A binder for this site on Corynebacterium glutaredoxin faced a problem of mixed chemistry. A helix with small alanine and glycine residues lay beside a strand offering both nonpolar side chains and backbone groups available for hydrogen bonding, with acidic and basic residues around them. The task was to cover the nonpolar parts without burying polar groups unpartnered.

Target sequence: MKTVELMVRATCGSCERVAGQIAPVVKRHDARLVLVDVDGDEDLAAEYGDRVPVVVIDGDEFACWEVDNDDLEAELSN

Starting nanobody (VHH): QLQLVESGGGLVQAGGSLRLSCTASGRIDLVGWFRQGPGKEREFVASIFWNIDYTYYADSVKGRFTISRDNAKNTLYLQMNSLKSEDTAVYYCAKQRIYGSPGEENSESSVDVWGKGTRVTVSS

This is the structural model for those sequences.
Amino acid sequence: MKTVELMVRATCGSCERVAGQIAPVVKRHDARLVLVDVDGDEDLAAEYGDRVPVVVIDGDEFACWEVDNDDLEAELSN
Amino acid sequence: QLQLVESGGGLVQAGGSLRLSCTASGRIDLVGWFRQGPGKEREFVASIFWNIDYTYYADSVKGRFTISRDNAKNTLYLQMNSLKSEDTAVYYCAKQRIYGSPGEENSESSVDVWGKGTRVTVSS
């Protein structure tokens, strides 16, 4: 089971929209969706804070700002 | 100050069904149910990301329990079917932090606000 982490920030206006966009794809593939607040960790804030939302799949960055659901579908299928 | 009020607990026979309700006094983003059986630690049951309708279930209840929400009533539901004696517990509505590490959403350490609890007793 893959884990899809969405790096977000409380001040991020598009982060909830992107979460809602990808949630059906993540659920269809039995993957786990996790939202991660980058401001809870200095290293995460440094790496992702200026680029939220960022999709990370099993530790590897997949996309930032916008997500193509067809690409996500393909990635979660292997 | 967010408040969560549970209702719907009671005595039910094994194999039966029961629906729990939790009414929130304010905005909720990630909310769910935990339970504590006799002599056990409190454990995760189910939760929902409110705005995106994305749900999580503990393996022990998957297929038998359904979490849902009514946005107009600001109310969370837990439909419990095919009840077993091991489902006997106090069920707590809980508002969780929306942000966390993988797996944290299933931990009581993620909970910001607890309800008072409602007792469910499953008799054989």

The structures and binding effects described here may be plausible, but all were computed and none measured. Numbering runs sequentially along each chain and follows no antibody scheme.

In the starting model, the binder's CDR2 region reached both helix and strand. Its Asn51 hydrogen-bonded to target Glu16, Ile52 covered target Ala19 and Gly20, and Phe49 lay against target Leu35. Binder Tyr54 leaned on the helix and, like Tyr56, hydrogen-bonded to the strand's backbone, while CDR3 ran along the strand. A script made each design from the running best, initially this nanobody.

Design 1 changed binder Arg27 to Leu, Ile98 to His and Tyr99 to Arg, and predicted affinity decreased. Arg27, in CDR1, had made no lasting contact, but Ile98 had rested on target Leu35 and Tyr99 on target Val8, Leu35 and Asp37. More polar side chains may have suited that largely nonpolar patch poorly, although the new complex was too uncertain to show it.

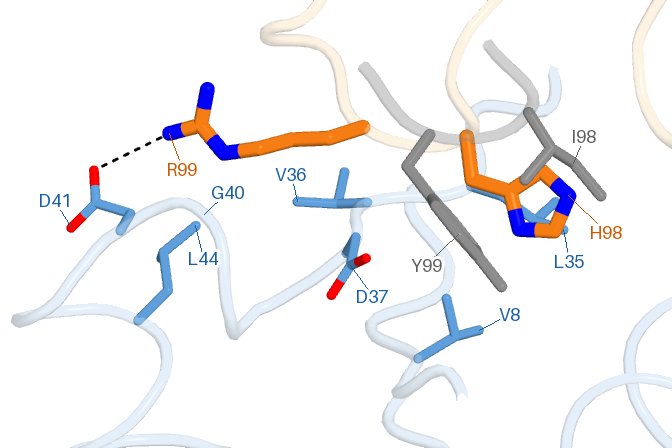
Binder Tyr99 to Arg and Ile98 to His near target Val8, Leu35 and Asp37, with old side chains in gray, new ones in orange and target residues in blue. In every panel, a dashed line is a polar contact in that particular model; the description keeps to bonds found in a majority of the models.

Design 2, with binder Asn51 to Lys, Tyr99 to Ile and Gly100 to Leu, was predicted to bind more weakly. It altered the partner of target Glu16, the ring over target Leu35, and a glycine whose backbone had paired with that of Leu35. Glycine can adopt conformations that strain leucine, but without a reliable structure no single change could be blamed.

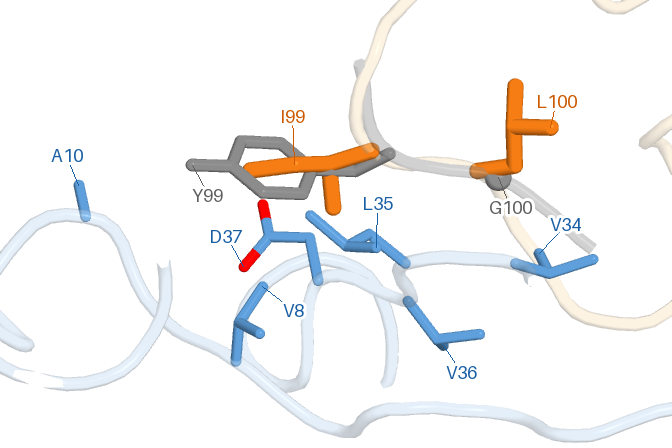
Binder Tyr99 to Ile and Gly100 to Leu, with target Val8, Leu35 and Asp37.

In design 3, binder Phe49 to Arg, Ile52 to Asp and Asn106 to Gln were together expected to hurt. Asn106 had only grazed target Arg32, whereas the other two had covered target Leu35, Ala19 and Gly20. The new contacts were unresolved, but burying charges against residues that offer no countercharge was a plausible cost.

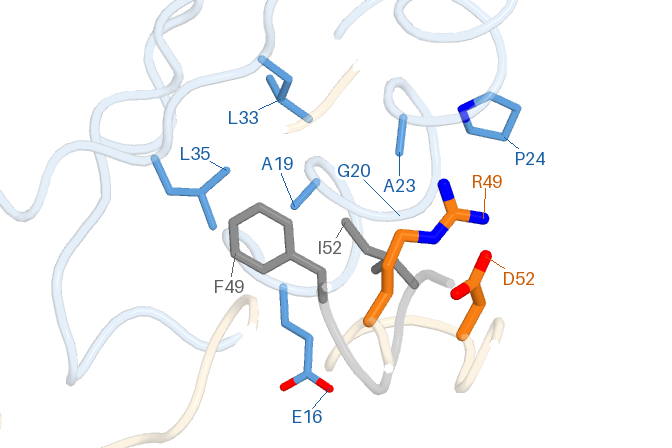
Binder Ile52 to Asp and Phe49 to Arg, with target Ala19, Gly20 and Leu35.

Design 4 changed only binder Glu105 to Thr, which was computed to be unfavorable. This CDR3 glutamate had formed a salt bridge with target Arg32, which neutral threonine could not reproduce. The variant could not be placed reliably, so whether the missing bridge caused the decline remained open.

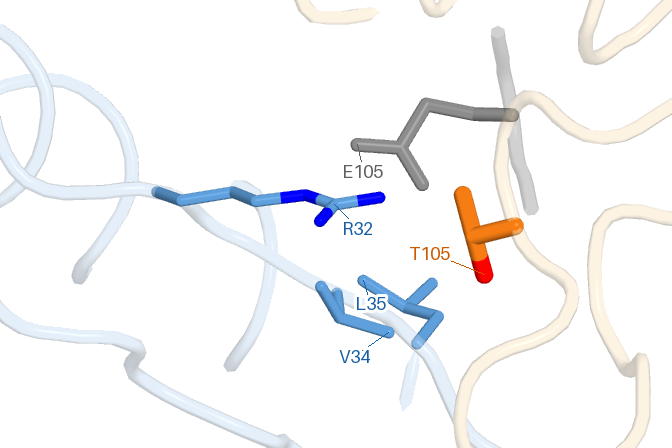
Binder Glu105 to Thr, with target Arg32, Val34 and Leu35.

Design 5 combined binder Thr55 to Arg, Tyr99 to Met and Asn106 to Met, and was predicted to be damaging. Thr55 and Asn106 had merely brushed target Lys27 and Arg32, respectively, while Tyr99 had lain against the strand. Losing that ring or bringing arginine near a lysine might have mattered, though no dependable model emerged to check either idea.

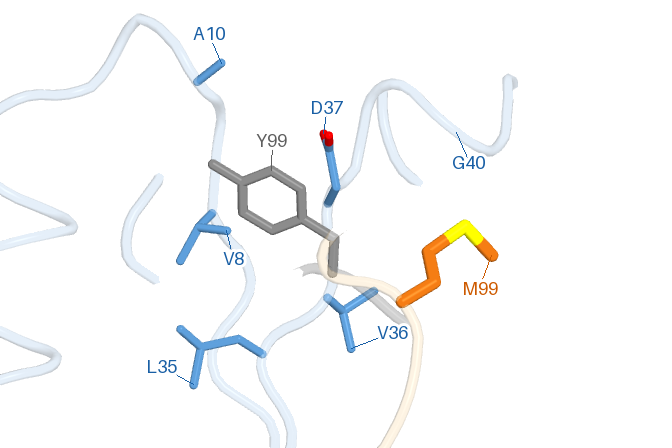
Binder Tyr99 to Met, with target Val8, Leu35 and Asp37.

Design 6 changed binder Glu105 to Val and left predicted affinity about the same, so the starting nanobody remained the running best. Valine could no more form a salt bridge with target Arg32 than threonine could, suggesting that the bridge was dispensable. Its placement was uncertain, and the contacts did not explain why these similarly shaped residues fared differently.

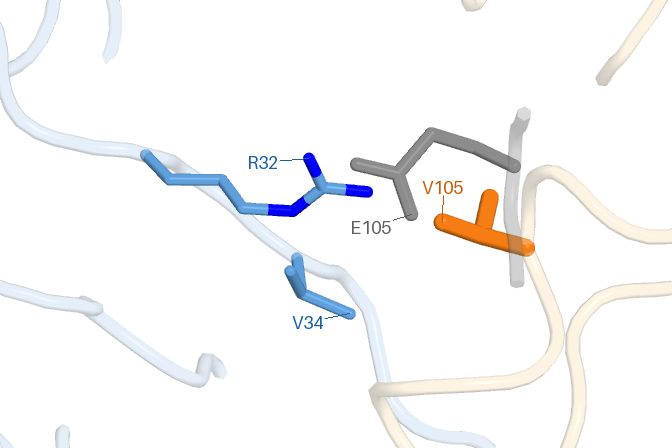
Binder Glu105 to Val, with target Arg32 and Val34.

Design 7 changed binder Phe49 to Tyr, Asn51 to Ser and Ile98 to Leu. Predicted affinity increased, and all three were carried forward in the new running best. Tyr49 kept the contact with target Leu35, extended it to Val34 and hydrogen-bonded to the Leu35 backbone. Ser51 preserved the hydrogen bond to target Glu16. Leu98 still lay on target Leu35, and its backbone now paired with that of target Asp37.

Tyrosine suited this strand chemically, since its ring could cover nonpolar side chains while its hydroxyl satisfied the backbone. The added hydrogen bonds plausibly contributed, but the gain belonged to the three changes as a group.

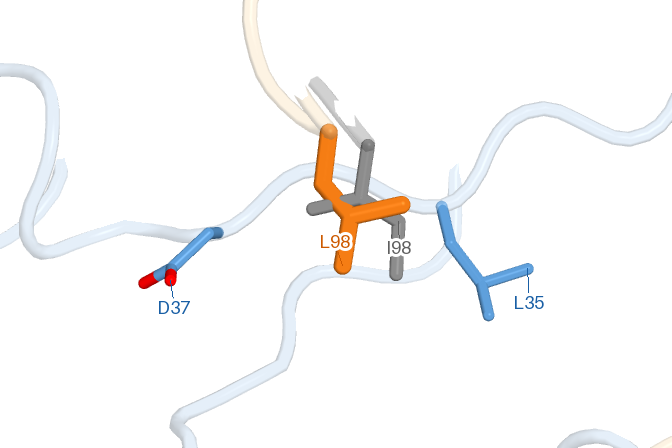
Binder Ile98 to Leu near target Leu35 and Asp37, with the old binder laid onto the new pose.

Design 8 changed binder Tyr49 to Phe, Ile52 to Phe and Glu105 to Gln, and was predicted to bind more weakly than design 7. It removed the hydroxyl bonded to target Leu35 and the charge paired with target Arg32, while adding bulk over target Ala19 and Gly20. The lost hydrogen bond or crowding at the helix could have been responsible, but the binding geometry was unresolved.

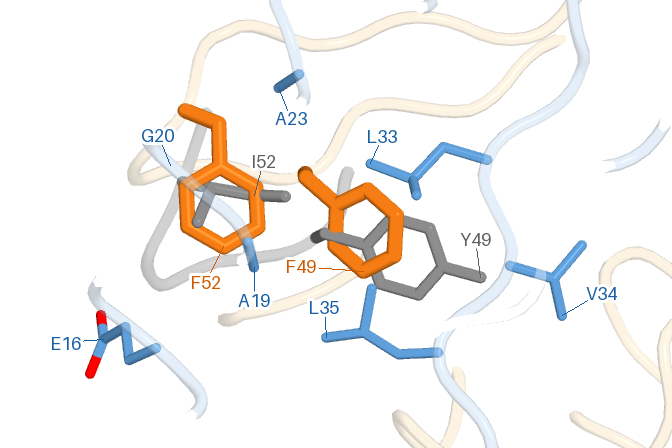
Binder Ile52 to Phe and Tyr49 to Phe, with target Ala19, Gly20, Val34 and Leu35.

Design 9, binder Ser51 to Arg, was predicted to be tolerated, with no clear gain, and was not kept. Arginine stayed against target Glu16 and replaced the hydrogen bond with a salt bridge. Ion pairs on a protein surface often gain little because both charges must shed water and a long side chain must lose freedom, which may have applied here.

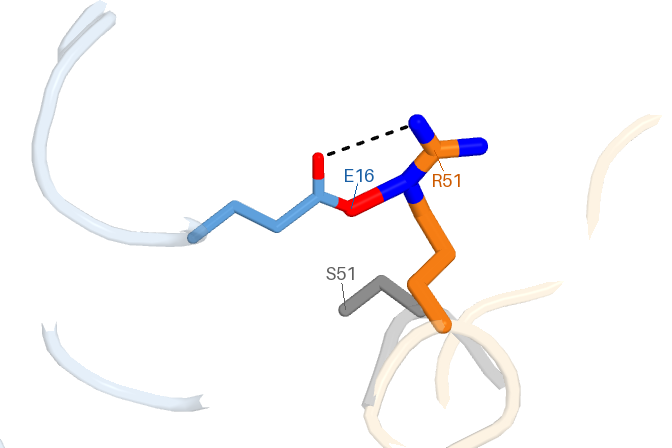
Binder Ser51 to Arg, with target Glu16.

With binder Tyr49 to Ser, Ser51 to Gly and Leu98 to Phe in design 10, predicted affinity decreased sharply. Serine was probably too short to replace the tyrosine on target Val34 and Leu35, glycine had no hydroxyl for target Glu16, and phenylalanine demanded more room beside Leu35. These were inferences from the old contacts, as the new arrangement could not be trusted.

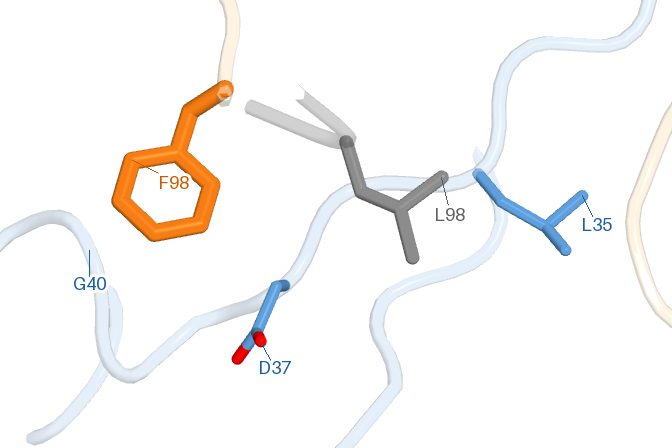
Binder Leu98 to Phe near target Leu35, Asp37 and Gly40, with the variant laid onto the earlier design's pose.

Design 11 changed binder Leu30 to Tyr, Tyr99 to Asn and Glu105 to Val. It was predicted to bind more tightly and became the running best, with all three retained. Position 30, in CDR1, had no persistent target contact before or after. Tyr99, which by then lay on target Gly40, gave way to an asparagine that only skimmed target Asp37. Val105 gave up the salt bridge to target Arg32 for a faint touch on Val34, and binder Pro102 lost contact with target Thr3. These contacts did not explain the improvement, and an effect on loop shape was only a possibility.

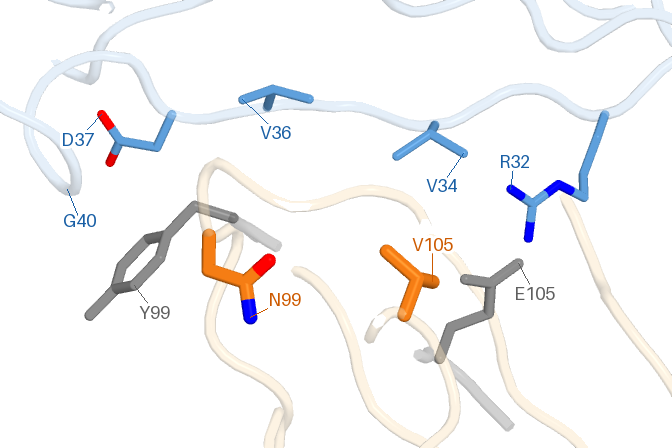
Binder Tyr99 to Asn and Glu105 to Val, with target Arg32, Val34, Asp37 and Gly40.

Design 12, carrying binder Ile52 to Val, Tyr56 to Ala and Leu98 to Val, was computed to be strongly unfavorable. Ile52 had covered target Ala19 and Gly20, Tyr56 had bonded to the backbone of target Leu33, and Leu98 had both touched and backbone-paired with target Asp37. No convincing complex was obtained, but shortening all three side chains may have loosened the fit on helix and strand at once.

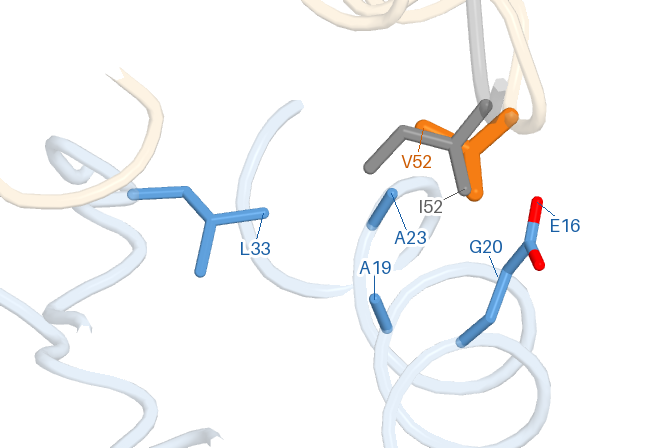
Binder Ile52 to Val, with target Ala19, Gly20 and Ala23.

The single change in design 13, binder Tyr54 to Ile, was expected to hurt. Tyrosine had spanned target Ala23 and Lys27 on the helix and Leu33 on the strand, whereas isoleucine reached only Ala23. Being nonpolar was apparently not enough here, and the ring's length and breadth probably let it bridge the two elements.

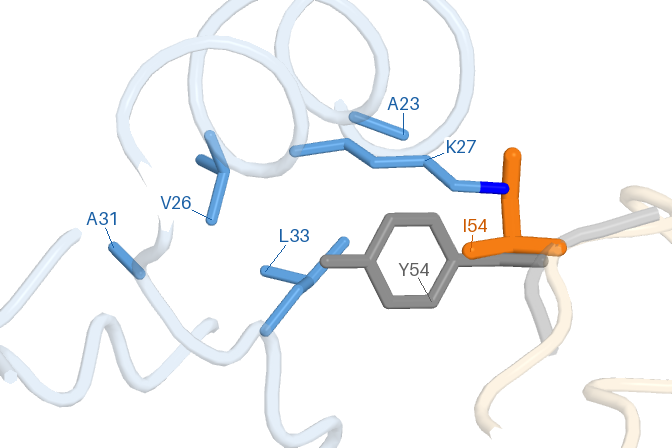
Binder Tyr54 to Ile, with target Ala23, Lys27 and Leu33.

Design 14 changed binder Tyr49 to Phe, Tyr56 to Phe and Pro102 to Asp, and was predicted to bind much more weakly. The rings remained, but the hydroxyls that had bonded to the backbone of target Leu35 and Leu33 were gone. Pro102 had rested on target Glu5, where aspartate risked repulsion. Either effect was plausible, and the model was too doubtful to distinguish them.

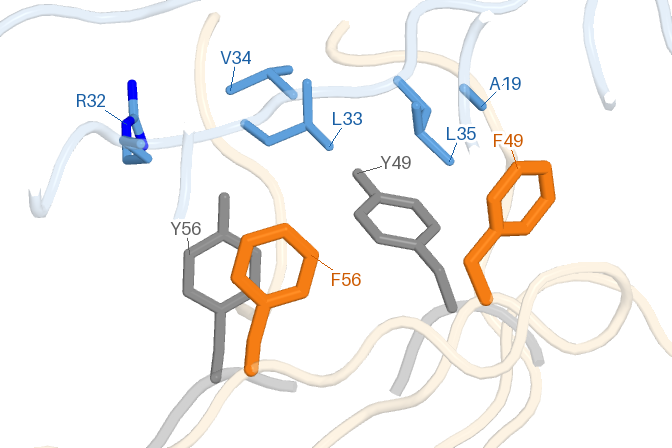
Binder Tyr49 to Phe and Tyr56 to Phe, with target Arg32, Leu33, Val34 and Leu35.

In design 15, binder Ser51 to Lys, Tyr54 to Ala and Tyr56 to Met were predicted to be severely damaging. Where the new residues sat was unclear. Since arginine had been tolerated opposite target Glu16, the likelier costs were losing the Tyr54 ring between helix and strand and the Tyr56 bond to target Leu33, although lysine was never tested alone.

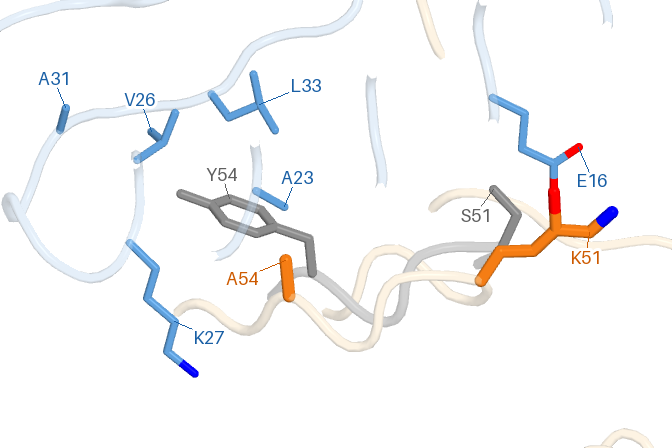
Binder Tyr54 to Ala and Ser51 to Lys, with target Glu16, Ala23, Lys27 and Leu33.

Design 16 changed binder Gly100 to Ala and was computed to be about neutral, leaving design 11 as the running best. The glycine's original backbone bond to target Leu35 had already disappeared, and alanine likewise made no stable contact, which probably explained the tolerance. Binder Val105 settled against target Val34 without evident benefit.

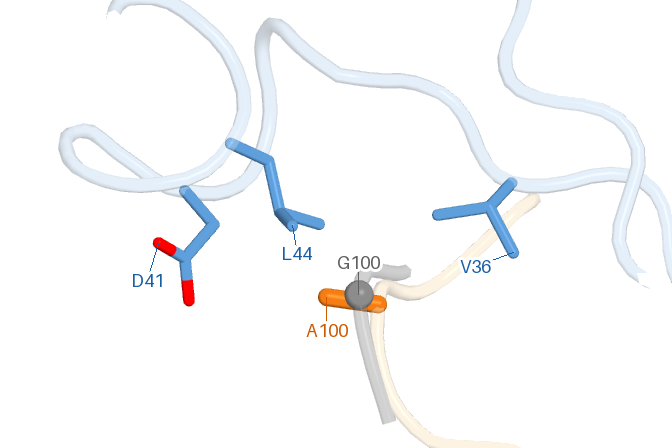
Binder Gly100 to Ala, with target Val36, Asp41 and Leu44.

Design 17 changed binder Asn106 to Asp, was predicted to be advantageous, and became the running best. Asparagine had held no steady contact, while the similarly sized aspartate formed a salt bridge with target Arg32, whose earlier partner, binder Glu105, had been replaced. Elsewhere, binder Tyr54 took over from Tyr56 in bonding to the backbone of target Leu33, and binder Leu98 regained contact with target Leu35 but lost its backbone bond to Asp37. The gain belonged to this one change, though it may have reflected those adjustments as well as the charge pair.

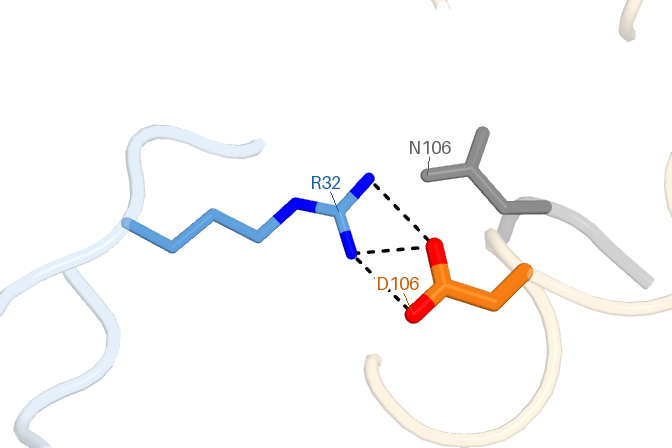
Binder Asn106 to Asp, with target Arg32.

Design 17 was the best overall and was predicted to bind far more tightly than the start, with moderate confidence in its modelled interface. It carried Leu30 to Tyr, Phe49 to Tyr, Asn51 to Ser, Ile98 to Leu, Tyr99 to Asn, Glu105 to Val and Asn106 to Asp.

Final sequence: QLQLVESGGGLVQAGGSLRLSCTASGRIDYVGWFRQGPGKEREFVASIYWSIDYTYYADSVKGRFTISRDNAKNTLYLQMNSLKSEDTAVYYCAKQRLNGSPGEVDSESSVDVWGKGTRVTVSS

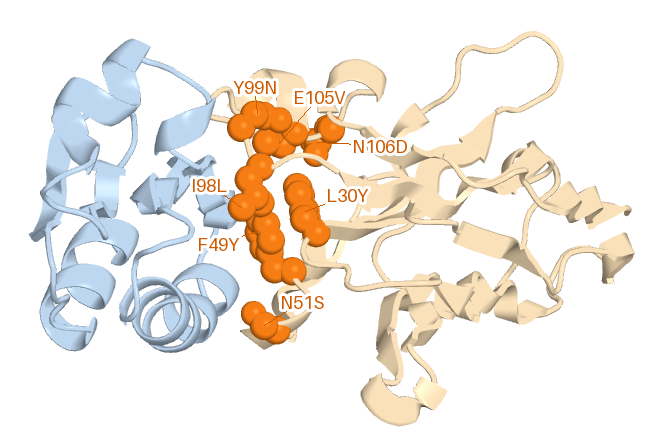
The whole final complex, with the target in pale blue, the binder in pale orange and side chains that differ from the start as orange spheres.

Taken together, the predictions favored a binder that covered the target's strand while hydrogen-bonding to its backbone. Binder Tyr49 did this at target Val34 and Leu35, and Tyr54 did so at target Leu33 while also reaching Ala23. Binder Tyr56 ended up against target Arg32. Of these tyrosines, only Tyr54 was tested alone. Nonpolar binder residues supplied further packing, with Ile52 over target Ala19 and Gly20, Leu98 on Leu35 and Asp37, Pro102 on Glu5 and Val105 on Val34.

Around that center, the predictions favored polar partners for the target's charges: binder Asp106 for Arg32, Thr55 for Lys27, and Ser51 for Glu16, where arginine did about as well. They disfavored replacing the ring at binder position 54 and putting threonine at 105. On the less direct evidence of combined changes, they also argued against removing the tyrosine hydroxyls, resizing Ile52 or Leu98, and placing charges over the target's nonpolar patches.